# Nanobody design against a betaproteobacterial DUF3144 protein

The target is a DUF3144 domain-containing protein from Betaproteobacteria.

Target sequence (possibly one domain of the protein): MTTERSSNISQDDQVFFDLVTRFINEANKMNDEKHHRSRVSAALLFAAARYNAFTWMHRGDDNNPGQTADEAEKFFAAHYRSMFLENVEFLKARAD

Starting nanobody (numbered sequentially along the chain): QVQLQESGGGLVQAGGSLRLSCATSTHTFSRYAMAWFRQAPGKEREFVAVLDQRGDYADYANSVKNRFTISRDNAKNTVYLQMNSLKPEDTAVYYCAAKRYFFFNPRSPKNYNWGQGTQVTVSS

Structure prediction before any mutation:
């Protein structure tokens, strides 16, 4: 599994992508341990949903992506859609 | 990084309308969520509106809901703020803002790239 890196990003973005790389490395370990890739992918998606729901439920005002679960869901769904499509473009470029 | 240029500010009578524009030269504009914030004299910068990269998710401060509309034209690398039914309390410097990802609460000013601002003055 390819990890995402960029040498021309801000310090805050570098910290974010370092965290992303750590999560991907754990997923790669699970695949190396013979867990099927589709199971690992599903587990990762569920873990993200649980963590984001927990974070939203225990939020302060400054970290509030919405007042209701429906509003929060729309925020997270829009984020996921944008990130997924961007990564498809990134991975296509690297495959060539 | 992304560089933002606001325009369209000015003086307008209460009840009037104004449209702000914010353009950028970056070819990756469509990968940015875009927002408007405003700052009145002596006050902290406050959230006004945000629109995701594709225009599918929008959010507004309660004080501007149903009066302001954020929109974007990715072909023109431009985000707009249509301001209707303007009130004197809307007087502020309006800032265009962009972030690559919604890392945090979009209403928070953290991690945005900022424009220079455009003055909006609403007279009674």
């Amino acid at each position: 599994m390819t990890t995402e890196r960029s040498s021309n990003i801000s310090q805050d973005d570098q910290v974010f992508f370092d965290l992303v790389t750590r999560f991907i490395n754990e997923a790669n370990k699970m695949n190396d341990e013979k867990h099927h890739r589709s199971r690992v992918s599903a587990a990762l998606l569920f873990a993200a949903a649980r963590y984001n729901a927990f974070t939203w439920m225990h939020r302060g005002d400054d970290n509030n992506p919405g007042q209701t679960a429906d509003e929060a869901e729309k925020f997270f769904a829009a984020h996921y859609r944008s990130m997924f499509l961007e990564n498809v473009e990134f991975l296509k470029a690297r495959a060539d | 990084q992304v560089q933002l240029q606001e325009s369209g500010g000015g003086l307008v009578q209460a009840g009037g309308s104004l449209r702000l524009s914010c353009a950028t030269s970056t070819h990756t504009f469509s990968r940015y969520a875009m927002a408007w914030f405003r700052q009145a004299p002596g006050k902290e910068r406050e959230f006004v509106a945000v629109l995701d990269q594709r225009g599918d998710y929008a959010d507004y401060a309660n004080s501007v809901k149903n009066r302001f509309t954020i929109s974007r034209d990715n072909a023109k690398n431009t985000v707009y703020l249509q301001m209707n039914s303007l009130k004197p309390e809307d007087t502020a410097v309006y800032y265009c803002a962009a972030k690559r990802y919604f890392f945090f609460n979009p209403r928070s000013p953290k991690n945005y790239n900022w424009g220079q601002g455009t003055q909006v003055t609403v007279s009674s």

All structures and binding effects here are computed predictions, not experimental measurements.

## 1. Y57W + Y101K

Y57W + Y101K is predicted to weaken binding, so the starting nanobody remains the reference, the best design so far. In it, Y57 of CDR2 rests against target K74 and F75, while Y101 of CDR3 touches target M83 and hydrogen-bonds to E86. The mutant cannot be placed reliably on the target, and neither mutation can be singled out.

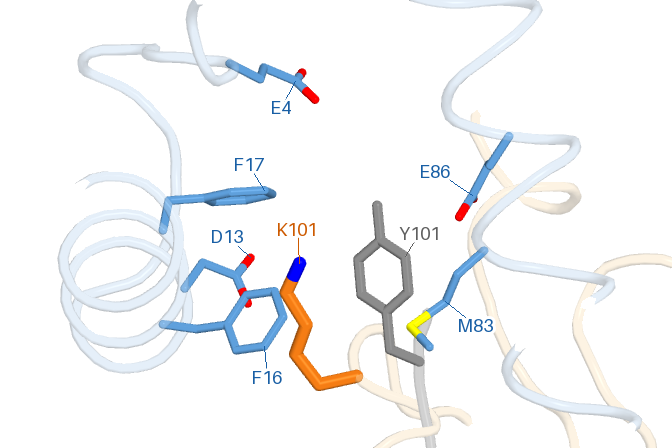
Y101K near target F16, F17, M83 and E86, with the old side chain gray, the new one orange and target residues blue. Dashes in these pictures mark polar contacts in a single prediction; the description keeps to bonds found in a majority of the models.

## 2. R100K + F103L

With R100K + F103L, both in CDR3, predicted affinity decreases. Binder R100 forms a salt bridge with target E86 in the reference, whereas F103 has no consistent partner. Lysine keeps the charge on a shorter side chain, but the modelled complex is too uncertain to show what either new residue does.

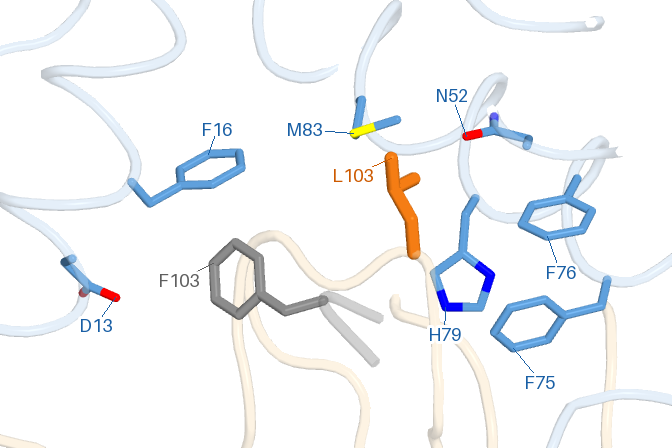
F103L with target D13, F16, F75, F76 and H79.

## 3. P106L

P106L ranks better and becomes the reference. Both proline and leucine at this CDR3 position lie against target F75. Elsewhere, the backbones of binder Y101 and F104 gain hydrogen bonds to target H79 and N63, respectively, although R100 loses its salt bridge. Removing proline's constraint may let the loop settle more closely.

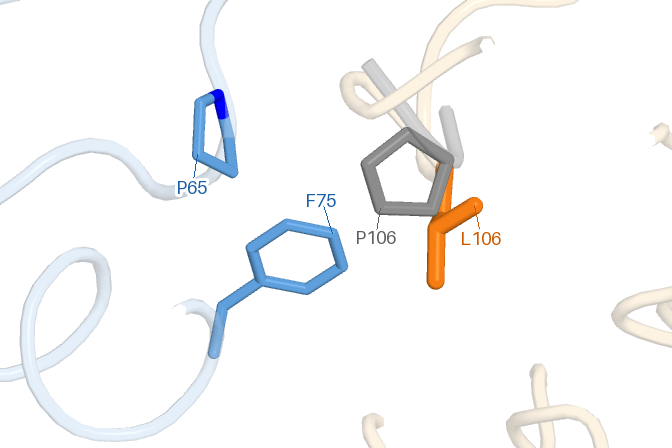
P106L with target P65 and F75.

## 4. R31Y + F103Y

Predicted affinity increases greatly with R31Y + F103Y, and both mutations are carried forward. In CDR1, R31 gives up salt bridges to target E4 and E86, and Y31 simply leans on E86. Binder F103 only grazed target D12 and N63, but Y103 sits against D12 and D13, hydrogen-bonding to their backbone and the D13 side chain.

The nanobody also shifts, and its Q53 gains contacts with target H79 and S82. The added hydroxyl at 103 is a plausible source of the gain, though this pair cannot establish that.

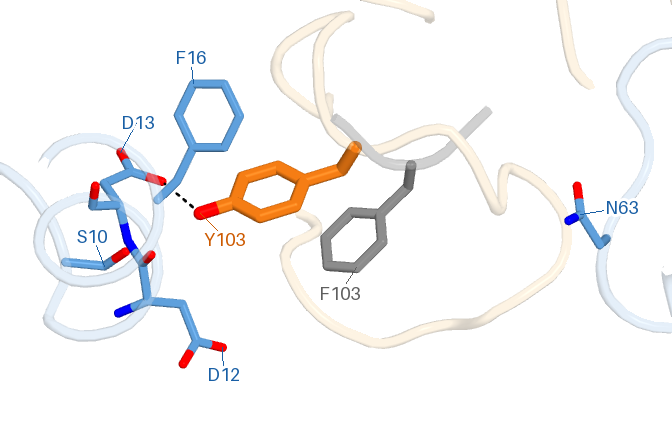
F103Y with target S10, D12, D13, F16 and N63.

## 5. F104V

F104V is predicted to be severely damaging. The CDR3 phenylalanine spans target F75, F76, H79 and M83, while valine reaches only F75 and F76. This largely hydrophobic patch probably needs a bigger side chain to cover it.

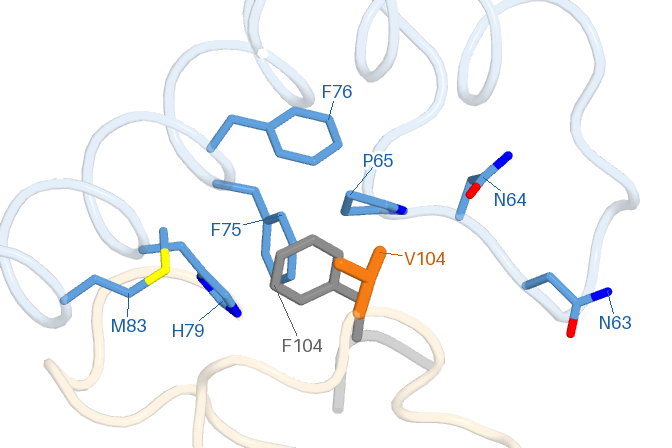
F104V with target F75, F76, H79 and M83.

## 6. Y101L

The predicted effect of Y101L is negative. Binder Y101 lies along target H79, S82 and M83, and its hydrogen bonds include those to E86 and the backbone of S82 and M83. Leucine retains only a contact with H79, suggesting that this stretch of helix suits a long ring with a polar tip.

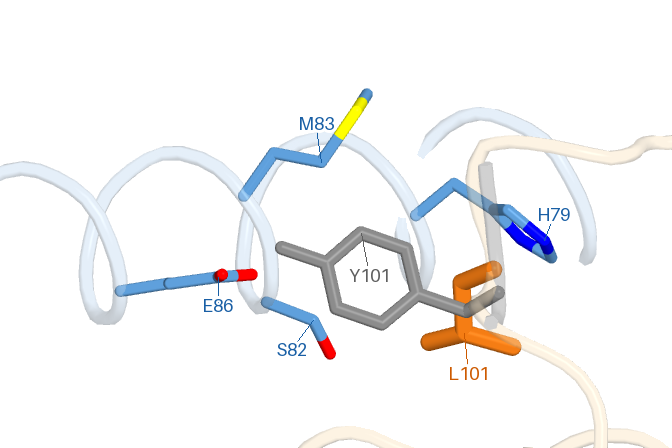
Y101L with target H79, S82, M83 and E86.

## 7. R54W + Y57H

The CDR2 mutant R54W + Y57H ranks worse. Tryptophan removes the like-charge pairing of binder R54 with target R81 and hydrogen-bonds to S82 and the A78 backbone. Histidine, however, loses Y57's contacts with target P65 and F75 and its hydrogen bonds to the N64 and G66 backbone. That loss may outweigh any gain at 54, but the effects are not separated.

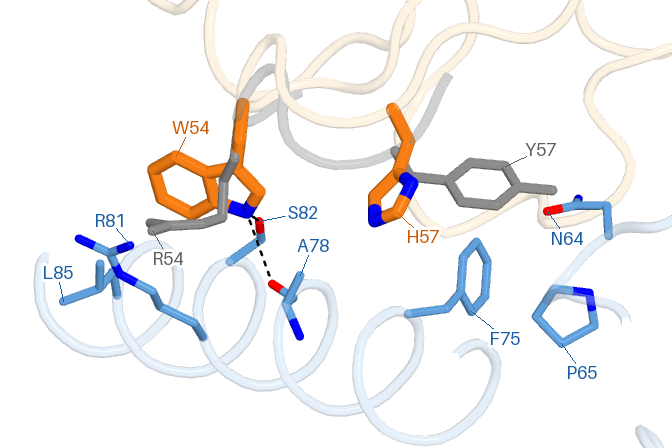
R54W + Y57H with target N64, P65, F75, A78, R81 and S82.

## 8. Q53D

Q53D leaves predicted affinity about the same, and the reference stands. In CDR2, glutamine touches and hydrogen-bonds to target H79 and S82, whereas the shorter aspartate keeps just the bond to S82. The link to H79 seems to contribute little.

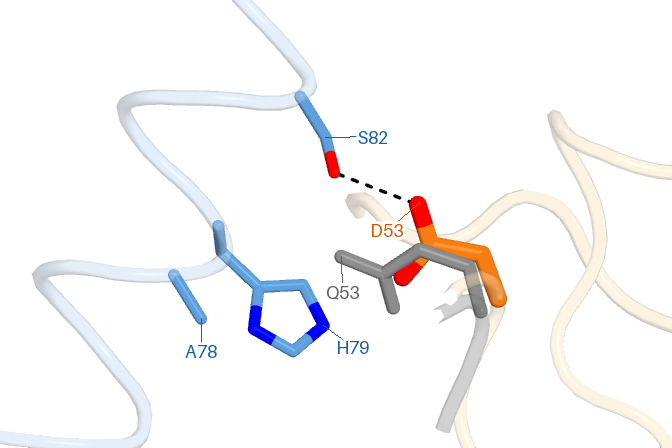
Q53D with target A78, H79 and S82.

## 9. F102E

F102E is predicted to weaken binding sharply. This CDR3 phenylalanine nestles against target F16 and F17, and the mutant has no dependable modelled position. A carboxylate is probably a poor partner for these aromatic rings, especially near the acidic target D13.

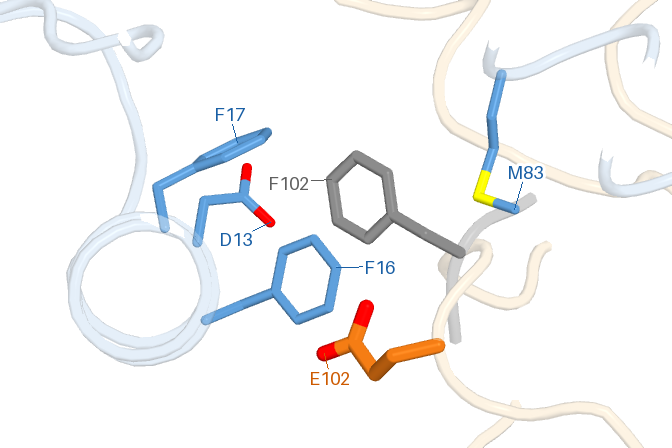
F102E with target D13, F16, F17 and M83.

## 10. R100K

On its own, R100K ranks far worse. Binder R100, which again pairs with target E86 in the current reference, gives way to a lysine that pairs with D13. The nanobody shifts, and its Q53 loses contacts with target H79 and S82. Positive charge alone appears insufficient, and arginine's reach and broad guanidinium group may be what secure E86.

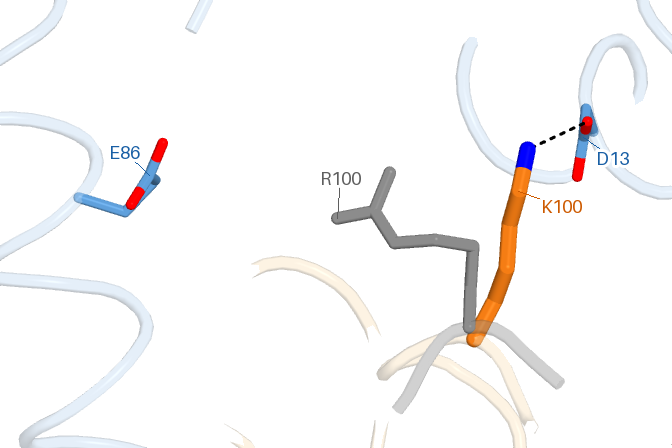
R100K with target D13 and E86.

## 11. Q53P

Q53P is predicted to be advantageous and joins the reference. Proline gives up the hydrogen bonds to target H79 and S82 and only brushes S82. Elsewhere, binder Y31 gains a hydrogen bond to target E89, R54 reaches L85, and D56 forms a salt bridge with R81. The benefit is probably indirect, with proline shaping CDR2 so that other residues sit better.

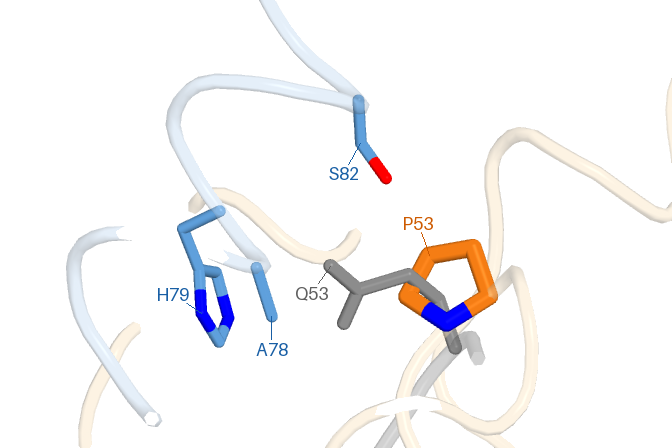
Q53P with target A78, H79 and S82.

## 12. R100H

Predicted affinity decreases steeply with R100H. Histidine is shorter than arginine and mostly neutral, so it is unlikely to replace the salt bridge to target E86. The mutant's placement is uncertain, but the result agrees with R100K in favoring arginine.

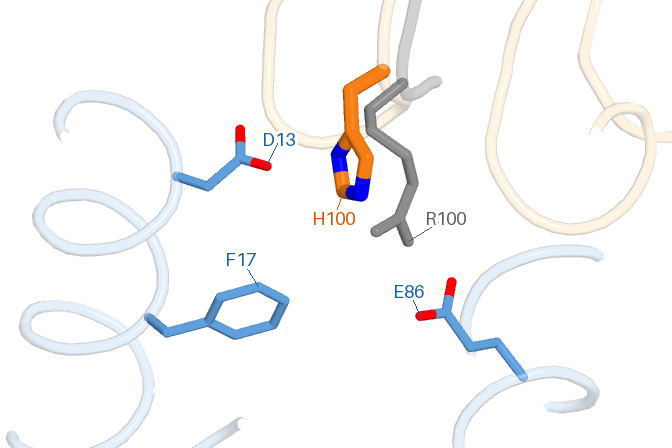
R100H, overlaid on the reference's pose, with target D13, F17 and E86.

## 13. R54Y + L106V

R54Y + L106V is predicted to be tolerated, with no real gain, and is not kept. Binder Y54 preserves the contacts with target R81 and L85, adds S82 and removes the like-charge pairing. Binder V106 loses leucine's contact with target F75. The mutations may each matter little, or they may cancel.

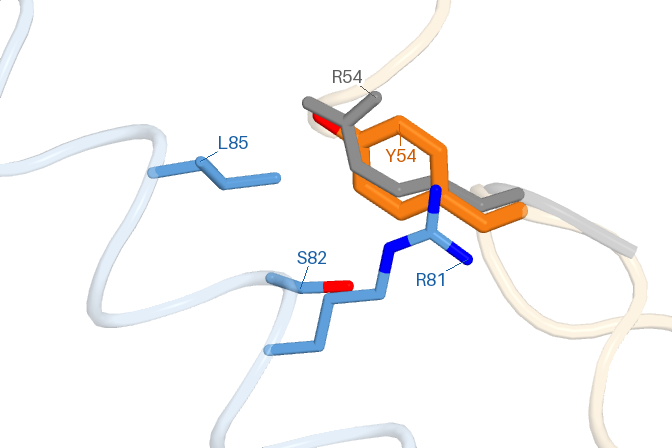
R54Y with target R81, S82 and L85.

## 14. Y103F

Reverting with Y103F has a strongly negative predicted effect. The ring still lies against target D12 and D13, but its hydrogen bonds to them vanish. Binder Y101 also loses its bonds to target E86 and the S82 backbone. Because only a hydroxyl is removed, this mutant supports that group as a major source of the gain in mutant 4.

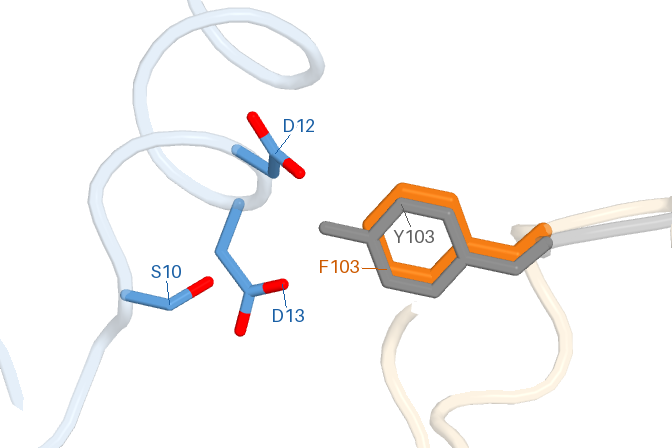
Y103F with target S10, D12 and D13.

## 15. Y101L + K110H

Y101L + K110H ranks much worse. Binder L101 again touches only target H79, and H110 loses the faint contact that this CDR3 lysine made with target D12. Binder Y103 also loosens its hold on D12 and D13. Y101L was already unfavorable alone, while the share due to K110H is unknown.

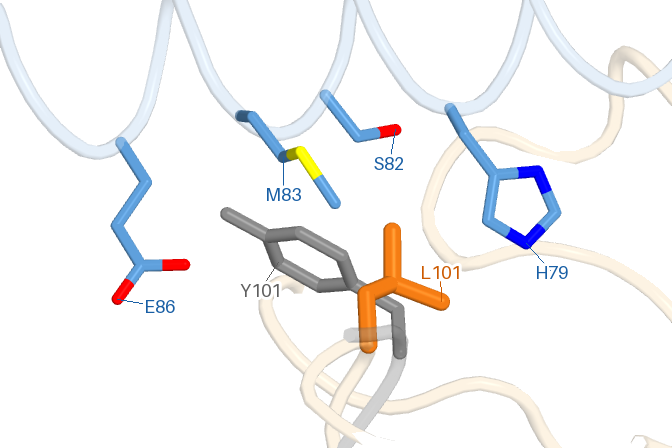
Y101L with target H79, S82, M83 and E86.

## 16. Y103T + F104W

Y103T + F104W is predicted to be highly damaging. Threonine has a hydroxyl but seems too short to engage target D12 and D13 as tyrosine does. Binder W104 covers the same patch as phenylalanine and adds a hydrogen bond to target N52. Given Y103F, the loss at 103 is the likelier cause, though tryptophan is untested alone.

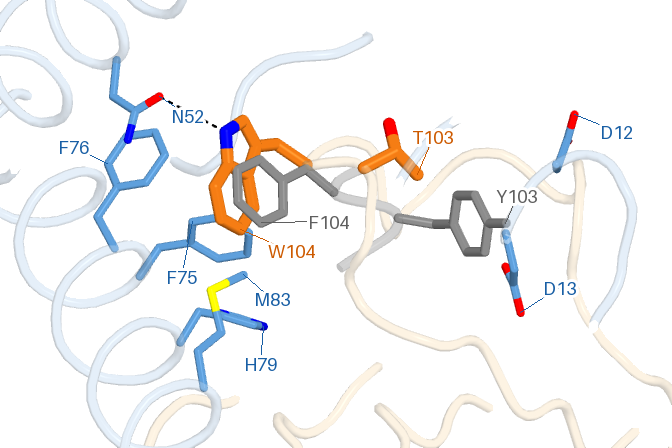
Y103T + F104W with target D12, D13, N52, F75, F76, H79 and M83.

## 17. P53T

With P53T, predicted affinity decreases markedly. Threonine gains a hydrogen bond to target S82, but binder Y31, Y101 and Y103 lose bonds to target E89, the S82 backbone and the D12 backbone, respectively. Glutamine and aspartate also bonded to S82, so proline's advantage more likely lies in loop shape.

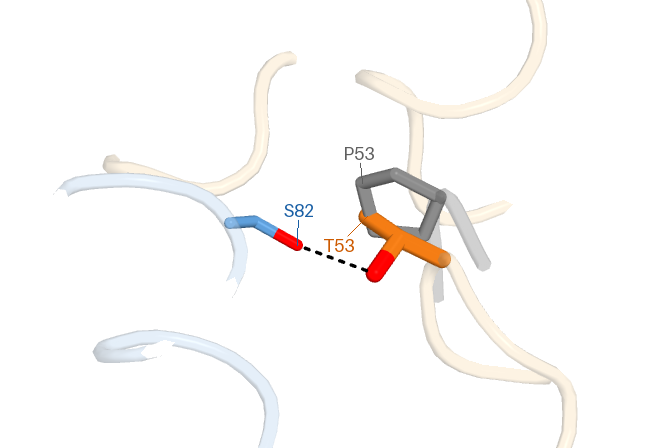
P53T with target S82.

## 18. Y31R

The reversion Y31R ranks about level with the reference, which keeps its tyrosine. Arginine still touches target E86 and trades the hydrogen bond to E89 for salt bridges with both glutamates. Either residue appears to suit this acidic spot, further pointing to F103Y as the main contributor in mutant 4.

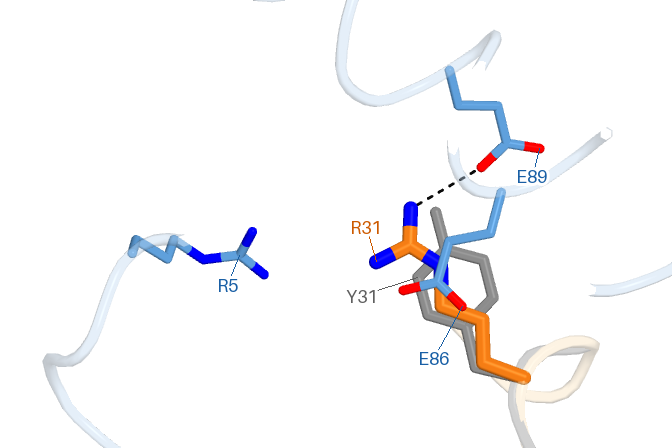
Y31R with target R5, E86 and E89.

## 19. Y31K + Y103L

Y31K + Y103L is predicted to weaken binding substantially. Binder K31 stays against target E86 but loses the bond to E89. Binder L103 cannot hydrogen-bond through its side chain and only skims target D12. This fits the other losses of Y103, although lysine may contribute too.

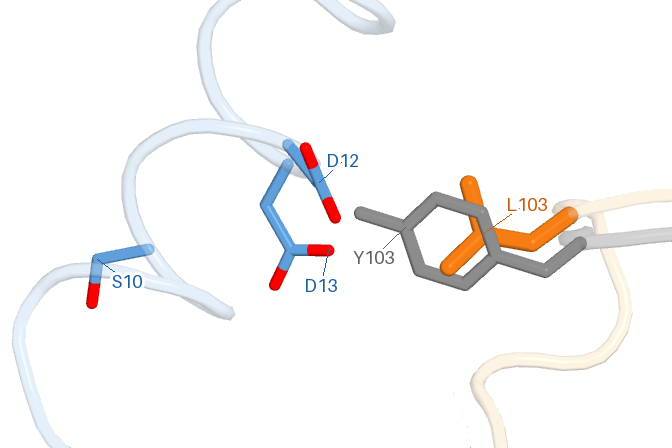
Y103L with target S10, D12 and D13.

## The best design

Mutant 11, carrying R31Y + Q53P + F103Y + P106L, is the best overall. It ranks far better than the starting nanobody, and its interface is predicted with confidence.

Final sequence: QVQLQESGGGLVQAGGSLRLSCATSTHTFSYYAMAWFRQAPGKEREFVAVLDPRGDYADYANSVKNRFTISRDNAKNTVYLQMNSLKPEDTAVYYCAAKRYFYFNLRSPKNYNWGQGTQVTVSS

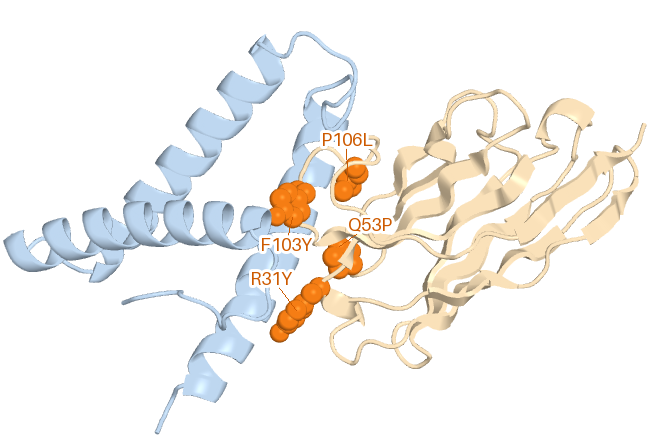
The final complex, with the target pale blue, the binder pale orange and side chains that differ from the start as orange spheres.

## What this target wants

The predictions favor an interface carried by binder positions 100 to 104 in CDR3. They prefer arginine at 100 for target E86, and tyrosine at 101 to lie along H79, S82 and M83 and hydrogen-bond to E86. Phenylalanine at 102 suits target F16 and F17, tyrosine at 103 bonds to D12 and D13, and a large aromatic at 104 covers F75, F76, H79 and M83.

Around this core, the models favor binder P53 and prefer leucine to proline at 106, both probably for loop shape. Position 31 accepts tyrosine or arginine opposite target E86 and E89. Binder Y57, against target K74 and F75, looks worth keeping, although it was never mutated alone.

The predictions argue against replacing R100 with lysine or histidine, shrinking Y101 or F104, putting an acid at 102, or removing the Y103 hydroxyl. They also caution against trading P53 for a local hydrogen bond, which can come at the expense of bonds elsewhere.